# Designing a minibinder for a YCII-related protein

The target is a YCII-related domain-containing protein from Mycobacteriaceae.

Target sequence: MSAAPASLFLFRLIPPRPDFAQTMTDVEQQAMAQHMTYWETLLAAGRVVVYGPVADPEGVWGLGVLRAGDRAEALAIADADPSVVAGINTYEVLEILNGATG

Starting binder: SERERAFRYVLLAMLSPYTGGLSEEEKNEFHDFLVEKLAEEVEEIREARERGEGKYEALANYLMRLFREDPEAFKRKVEELAREFREELARR

Predicted complex (target, then binder):
């Protein structure tokens, strides 16, 4: 990441079903382990403001806030998520306008 | 609760490289085993266990911190505890 401020992007990881967190198969669990490692690597590299599971009453989903130069870069990061590559999860990426961080 | 279910989900994913061959019930038991073993050395886990609330959150938070600080130490600790747990299962 350059010294200049990057834009901020909301990443929403969308599970394949509402009860995914309670019903993952072994293959899905393994993909989510790889997903966690991927996001830890991004965090260590300064590309992530925050990531984690969201305790939504309608079902747990994944949140990430990415630092990226533009939307195309944010999409490339999202496309490389192991759970997306595996065809398990889908995602949304949306720019955060005038984002402030602490 | 939804909070506790989310932390169970985190634990299932995080620990999956080490729980191959375990049933879903046995994976859940492994989480309890980890709470018991790590409460001896991790105050946050011990306090949560004593309250009877938040033990999986405390476990997940500790393990994620360990992974971030020293991934090799995380791997060694979880591998050792998984081996001990499997030995306990074999004695049943």
């Amino acid at each position: 990441m350059s010294a200049a401020p990057a834009s901020l992007f909301l990443f929403r990881l969308i599970p394949p079903r509402p009860d995914f967190a309670q019903t993952m198969t072994d293959v899905e669990q393994q993909a989510m382990a790889q997903h966690m490692t991927y996001w830890e690597t991004l965090l260590a590299a300064g590309r992530v403001v925050v990531y984690g599971p969201v305790a939504d009453p309608e079902g747990v989903w994944g949140l990430g806030v990415l630092r990226a130069g533009d939307r195309a870069e944010a999409l490339a990061i999202a496309d490389a998520d192991p759970s997306v590559v595996a065809g398990i999860n889908t995602y949304e990426v949306l720019e955060i306008l005038n984002g402030a961080t602490g | 609760s939804e909070r506790e279910r989310a932390f169970r989900y985190v634990l299932l994913a995080m620990l999956s490289p080490y729980t191959g061959g375990l049933s879903e019930e046995e994976k859940n038991e492994f989480h309890d085993f980890l709470v018991e073993k790590l409460a001896e050395e991790v105050e946050e886990i011990r306090e949560a266990r004593e309250r009877g609330e938040g033990k999986y959150e405390a476990l997940a938070n500790y393990l994620m911190r360990l992974f971030r600080e020293d991934p090799e130490a995380f791997k060694r600790k979880v591998e050792e505890l998984a081996r001990e747990f499997r030995e306990e299962l074999a004695r049943r």

All structures and binding effects described here are inferred by computation rather than observed in experiments.

## Helix 2 and the two ends of helix 1

Step 1. Lys27Glu reverses a charge in binder helix 2, where lysine forms a salt bridge with target Asp26 and a hydrogen bond to target Gln29. Is the variant predicted to retain less affinity than the parent sequence, meaning the best design so far?

Result: Yes, far less. No reliable bound arrangement emerges, and repulsion from target Asp26 is a plausible cause. Lys27 stays.

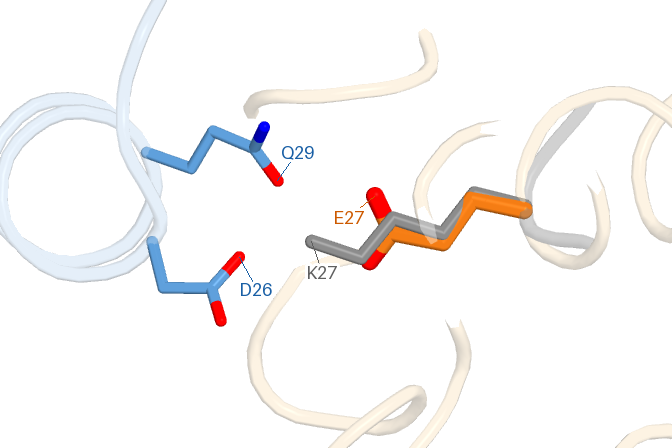
Lys27Glu overlaid on the parent structure near target Asp26 and Gln29, with the old side chain gray, the new one orange and target residues blue. Only one of the repeated predictions is pictured each time, with dashes for its possible hydrogen bonds; the description keeps to bonds found in a majority of the models.

Step 2. Glu2Leu replaces a glutamate in binder helix 1 that rests against target Pro57. True or false: the variant would outperform the parent sequence in predicted binding.

Result: True. Leucine lies across target Ala55, Asp56 and Pro57, and a nonpolar side chain probably suits this loop better than an acid does. Glu2Leu is carried forward.

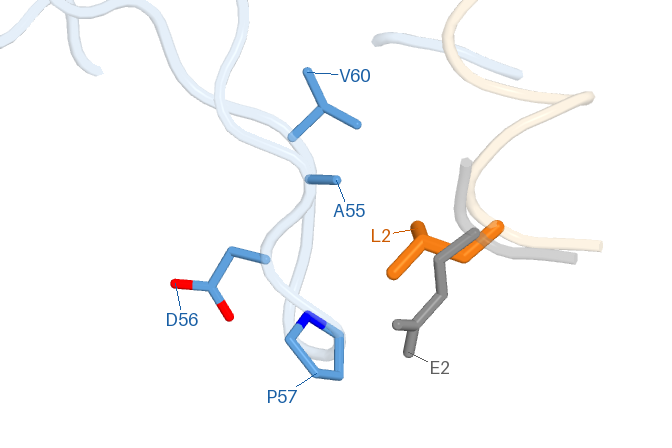
Glu2Leu beside target Ala55, Asp56, Pro57 and Val60.

Step 3. Pro17Ser alters the binder loop after helix 1, where proline touches target Ala33. Does it cost us anything in modelled binding?

Result: Yes, a great deal. Serine makes no lasting contact with the target, and losing the rigid ring may also loosen the loop. Pro17 stays.

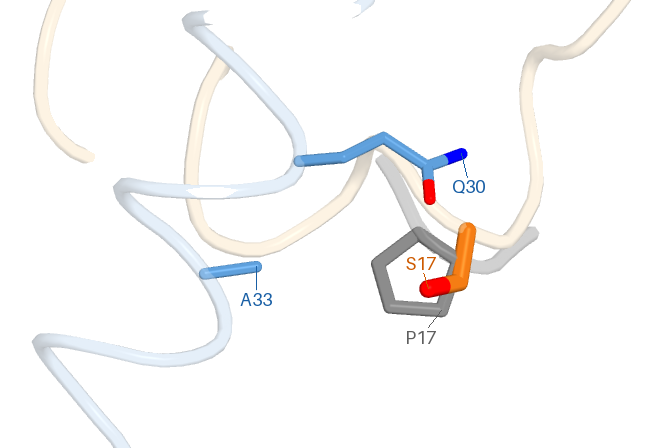
Pro17Ser with target Gln30 and Ala33.

Step 4. Leu2Lys puts a positive charge where the binder's leucine covers target Ala55, Asp56 and Pro57. Is it tolerated without loss of predicted affinity?

Result: No, the loss is large, and the binder cannot be placed with confidence. Despite the nearby aspartate, this patch seems to prefer nonpolar packing. Leu2 stays.

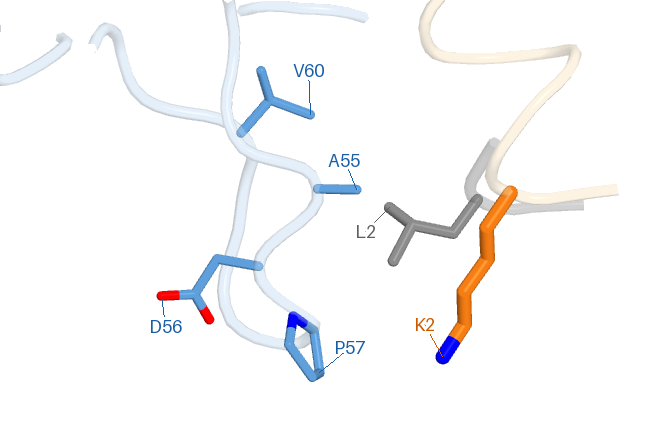
Leu2Lys with target Ala55, Asp56, Pro57 and Val60.

## A binder loop, the middle of helix 1, and helix 4

Step 5. Gly54Ala adds a methyl group to a binder loop residue that has no persistent contact with the target. Is computed binding preserved, improved, or reduced?

Result: Greatly reduced, with no dependable model of the complex. Contacts do not explain this, although the loop may need a backbone shape that glycine adopts more easily. Gly54 stays.

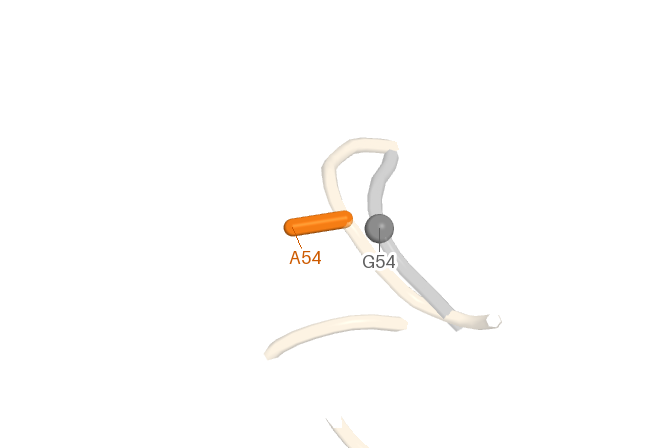
Gly54Ala, with no target residue near enough to draw.

Step 6. Tyr9Val shrinks a residue in binder helix 1 that nestles among target Phe20, Ala21, Met24 and Val60. Could it weaken the modelled interaction?

Result: Yes, severely. Valine reaches only target Ala21, which suggests that the large ring is needed to span this hydrophobic patch. Tyr9 stays.

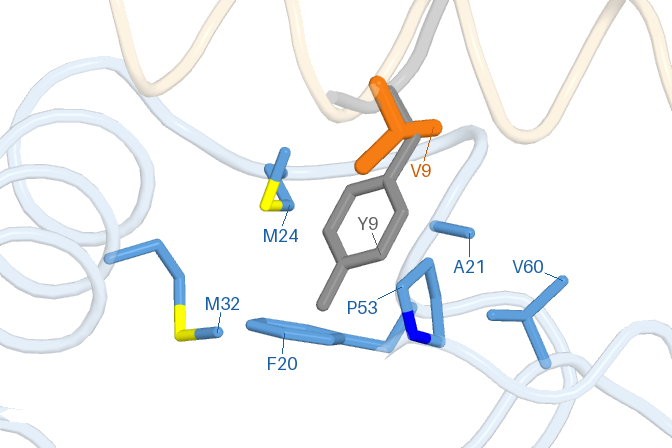
Tyr9Val among target Phe20, Ala21, Met24, Met32, Pro53 and Val60.

Step 7. Arg68Lys keeps the positive charge at a position in binder helix 4 that forms a salt bridge with target Glu40. Is the variant expected to retain less affinity than the parent sequence?

Result: Yes, much less, and its placement on the target is uncertain. Charge alone appears insufficient, so arginine's reach and broad hydrogen-bonding tip may matter. Arg68 stays.

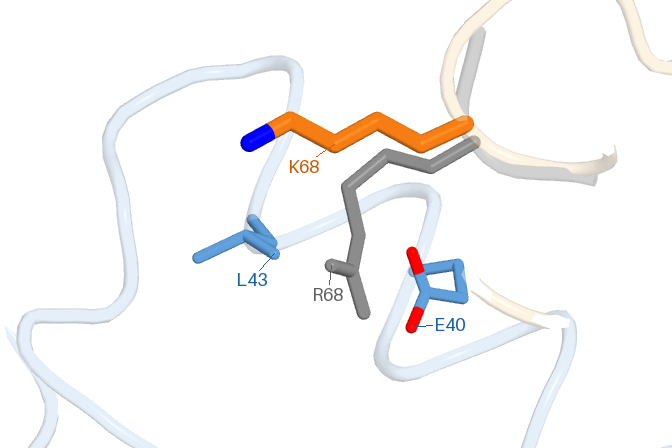
Arg68Lys overlaid on the parent structure near target Glu40 and Leu43.

Step 8. Met64Leu changes a residue in binder helix 4 that leans on target Met36 and Glu40. True or false: the variant would beat the parent sequence in predicted binding.

Result: True. Leucine packs against target Glu40 alone, so added contact does not explain the gain. Its less flexible side chain may steady the helix. Met64Leu joins Glu2Leu in the parent sequence.

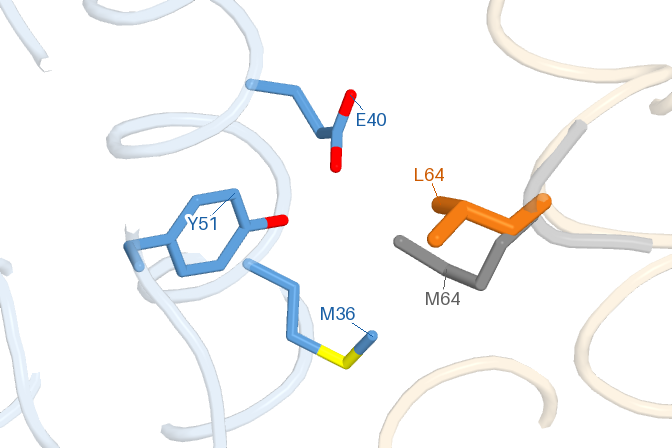
Met64Leu with target Met36, Glu40 and Tyr51.

## The first turns of helix 1 and the site at target Glu40

Step 9. Leu2Glu restores the binder's original acid where leucine meets target Ala55, Asp56 and Pro57. Does it cost us any predicted binding?

Result: Yes, binding is expected to fall. Glutamate only grazes target Pro57, supporting the idea that coverage of this loop matters. Leu2 stays.

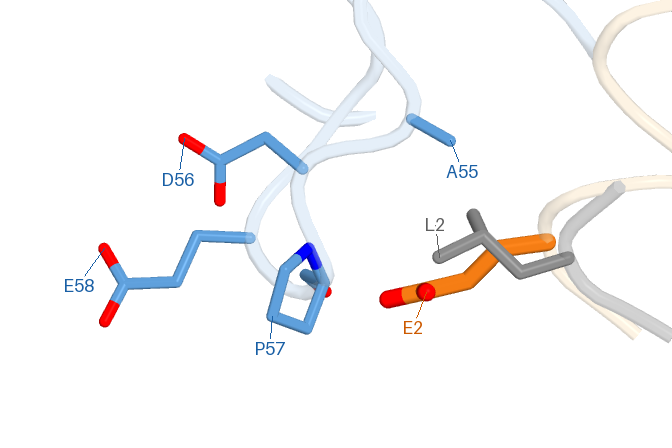
Leu2Glu beside target Ala55, Asp56, Pro57 and Glu58.

Step 10. Arg5Ile replaces an arginine in binder helix 1 that just brushes target Gln22. Is it tolerated without loss of computed affinity?

Result: Yes, and predicted affinity even improves. Isoleucine packs against target Gln22, while binder Tyr9 picks up contact with target Pro53. The compact nonpolar side chain may seat the helix more snugly. Arg5Ile is carried forward.

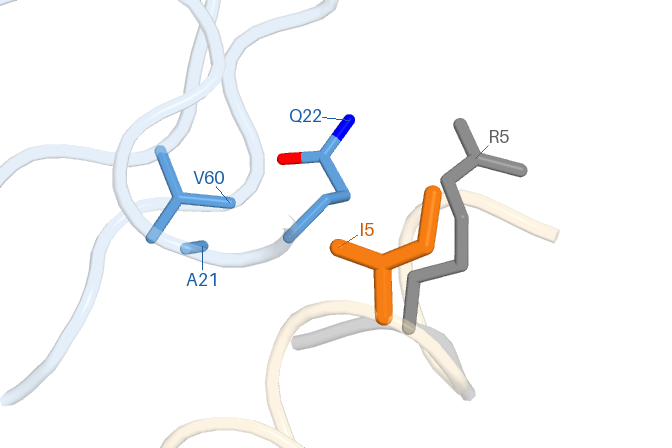
Arg5Ile with target Ala21, Gln22 and Val60.

Step 11. Arg68His replaces the binder arginine that both lies against target Glu40 and pairs with its charge. Is predicted binding preserved, improved, or reduced?

Result: Reduced. Histidine hydrogen-bonds to target Glu40 and touches target Leu43, but this mostly neutral ring apparently cannot make up for the salt bridge. Arg68 stays.

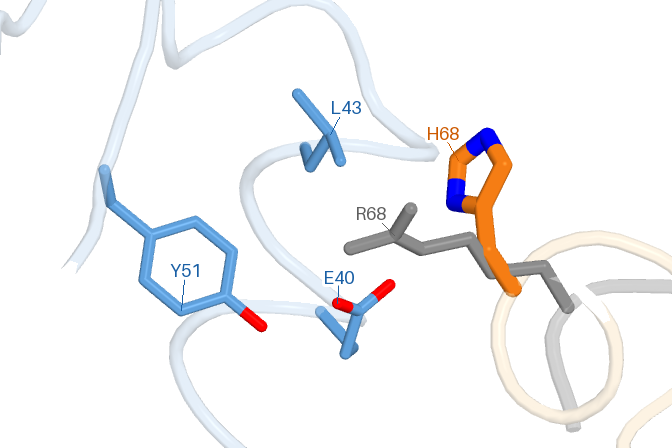
Arg68His with target Glu40, Leu43 and Tyr51.

Step 12. Ile5Gln puts a polar amide where the binder's isoleucine rests on target Gln22. Could it weaken the modelled interaction?

Result: Yes, it likely does. Glutamine hydrogen-bonds to target Gln22, but binder Tyr9 and Val10 both lose contact with target Pro53. The new bond seems worth less than that packing. Ile5 stays.

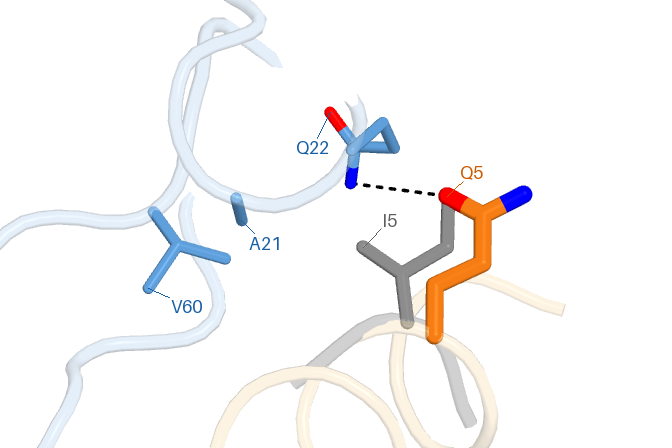
Ile5Gln near target Ala21, Gln22 and Val60.

Step 13. Ile5Ala trims the same binder side chain, which sits against target Gln22, to a methyl group. Is the variant predicted to retain less affinity than the parent sequence?

Result: Yes, far less. Alanine hardly reaches target Gln22, and binder Val10 loses touch with target Pro53. The position appears to need bulk as well as nonpolar character. Ile5 stays.

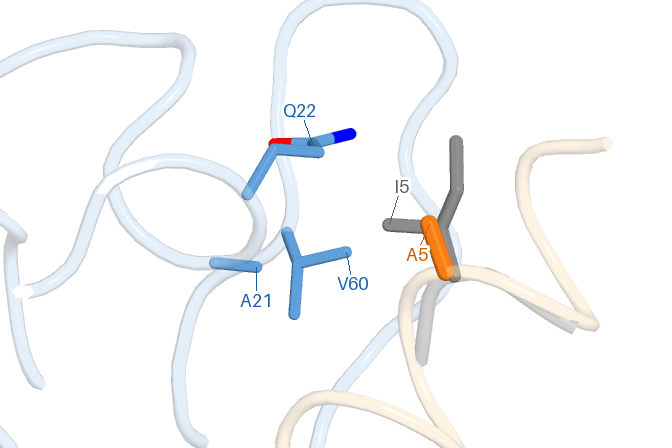
Ile5Ala near target Ala21, Gln22 and Val60.

Step 14. Leu2Lys now comes in a binder carrying Ile5 and Leu64, with Leu2 still covering target Ala55, Asp56 and Pro57. True or false: the variant would outperform the parent sequence in computed binding.

Result: False, it would fall far short. Lysine keeps only the contact with target Pro57, so poorer packing along the loop is a likely reason. Leu2 stays.

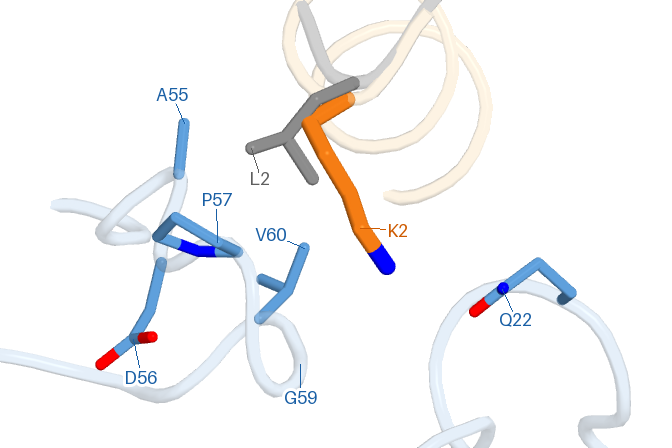
Leu2Lys with target Gln22, Ala55, Asp56, Pro57, Gly59 and Val60.

Step 15. Arg68Leu puts a hydrocarbon side chain in place of the binder arginine that packs and forms a salt bridge with target Glu40. Does it cost us anything in predicted binding?

Result: Yes, the cost is heavy. Leucine still touches target Glu40 but cannot pair with its charge, suggesting that packing alone is too little here. Arg68 stays.

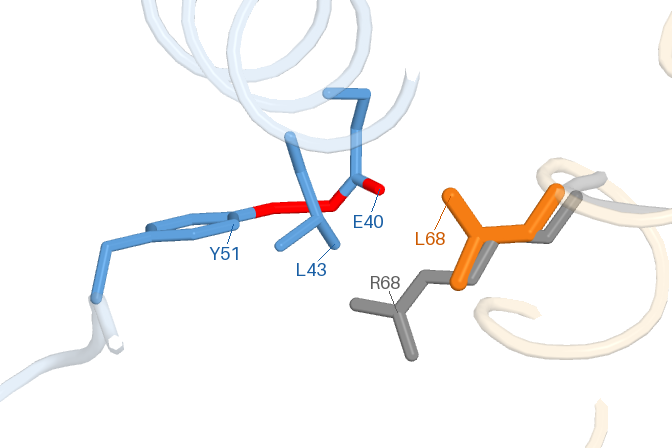
Arg68Leu with target Glu40, Leu43 and Tyr51.

## Around target Met36

Step 16. Leu64Tyr enlarges a residue in binder helix 4 that now only skims target Met36 and Glu40. Is it tolerated without loss of modelled affinity?

Result: No, predicted affinity drops. Tyrosine packs against both residues and hydrogen-bonds to target Glu40 and Tyr51, so the contacts do not account for the loss. Fitting the bulky ring may carry a cost of its own. Leu64 stays.

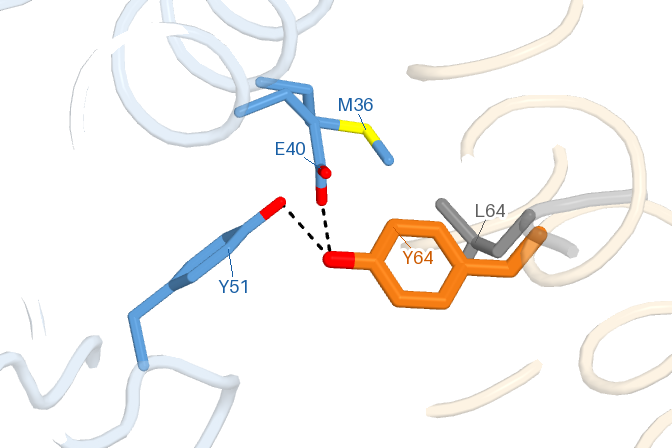
Leu64Tyr with target Met36, Glu40 and Tyr51.

Step 17. Met14Leu introduces a branched side chain where binder helix 1 meets target Met36. Is computed binding preserved, improved, or reduced?

Result: Reduced. Leucine touches the same target residue, leaving the cause unclear, though flexible methionine may simply fit better. Met14 stays.

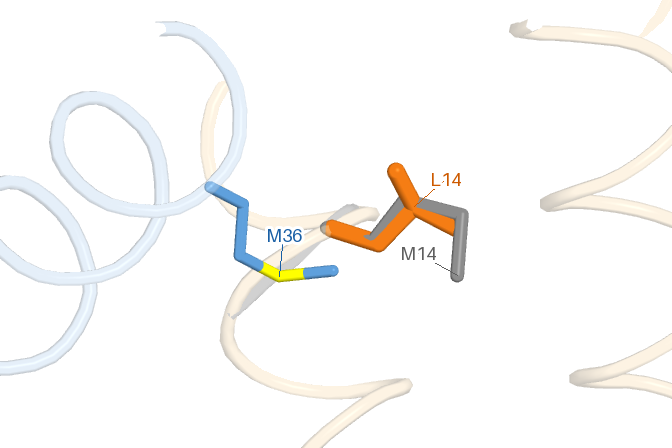
Met14Leu beside target Met36.

## The whole interface

The best design carries Glu2Leu + Arg5Ile + Met64Leu and is predicted to bind far better than the starting binder, with a confidently modelled interface.

Final binder: SLREIAFRYVLLAMLSPYTGGLSEEEKNEFHDFLVEKLAEEVEEIREARERGEGKYEALANYLLRLFREDPEAFKRKVEELAREFREELARR

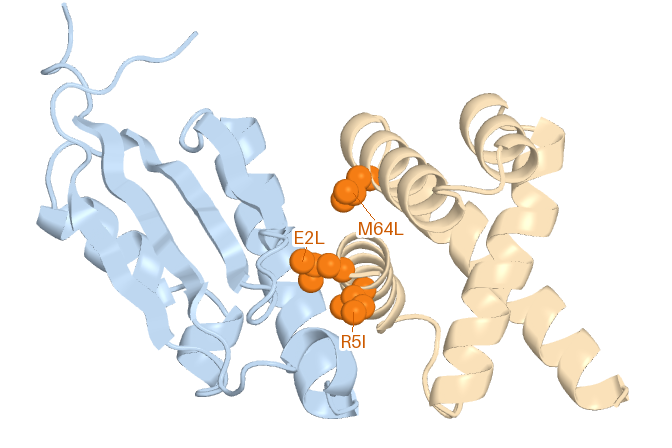
The final complex, with the target pale blue, the binder pale orange and the side chains that differ from the start as orange spheres.

Along binder helix 1, the predictions favor sizeable, largely nonpolar side chains: Leu2 on the target loop from Ala55 to Pro57, Ile5 against target Gln22, and Met14 against target Met36. Between them, they favor the ring of Tyr9 across target Phe20, Ala21, Met24, Pro53 and Val60. They disfavor lysine or glutamate at binder position 2, polar or tiny residues at 5, valine at 9 and leucine at 14.

The predictions also favor two salt bridges, binder Lys27 with target Asp26 and binder Arg68 with target Glu40. They argue against reversing the first charge or replacing the arginine, even with lysine. In the binder's loops they favor keeping Pro17, which meets target Ala33, and Gly54, which has no steady target partner. At binder position 64 they prefer leucine to methionine or tyrosine, although both alternatives touch the target more, so extra contact alone is a poor reason to choose a substitution.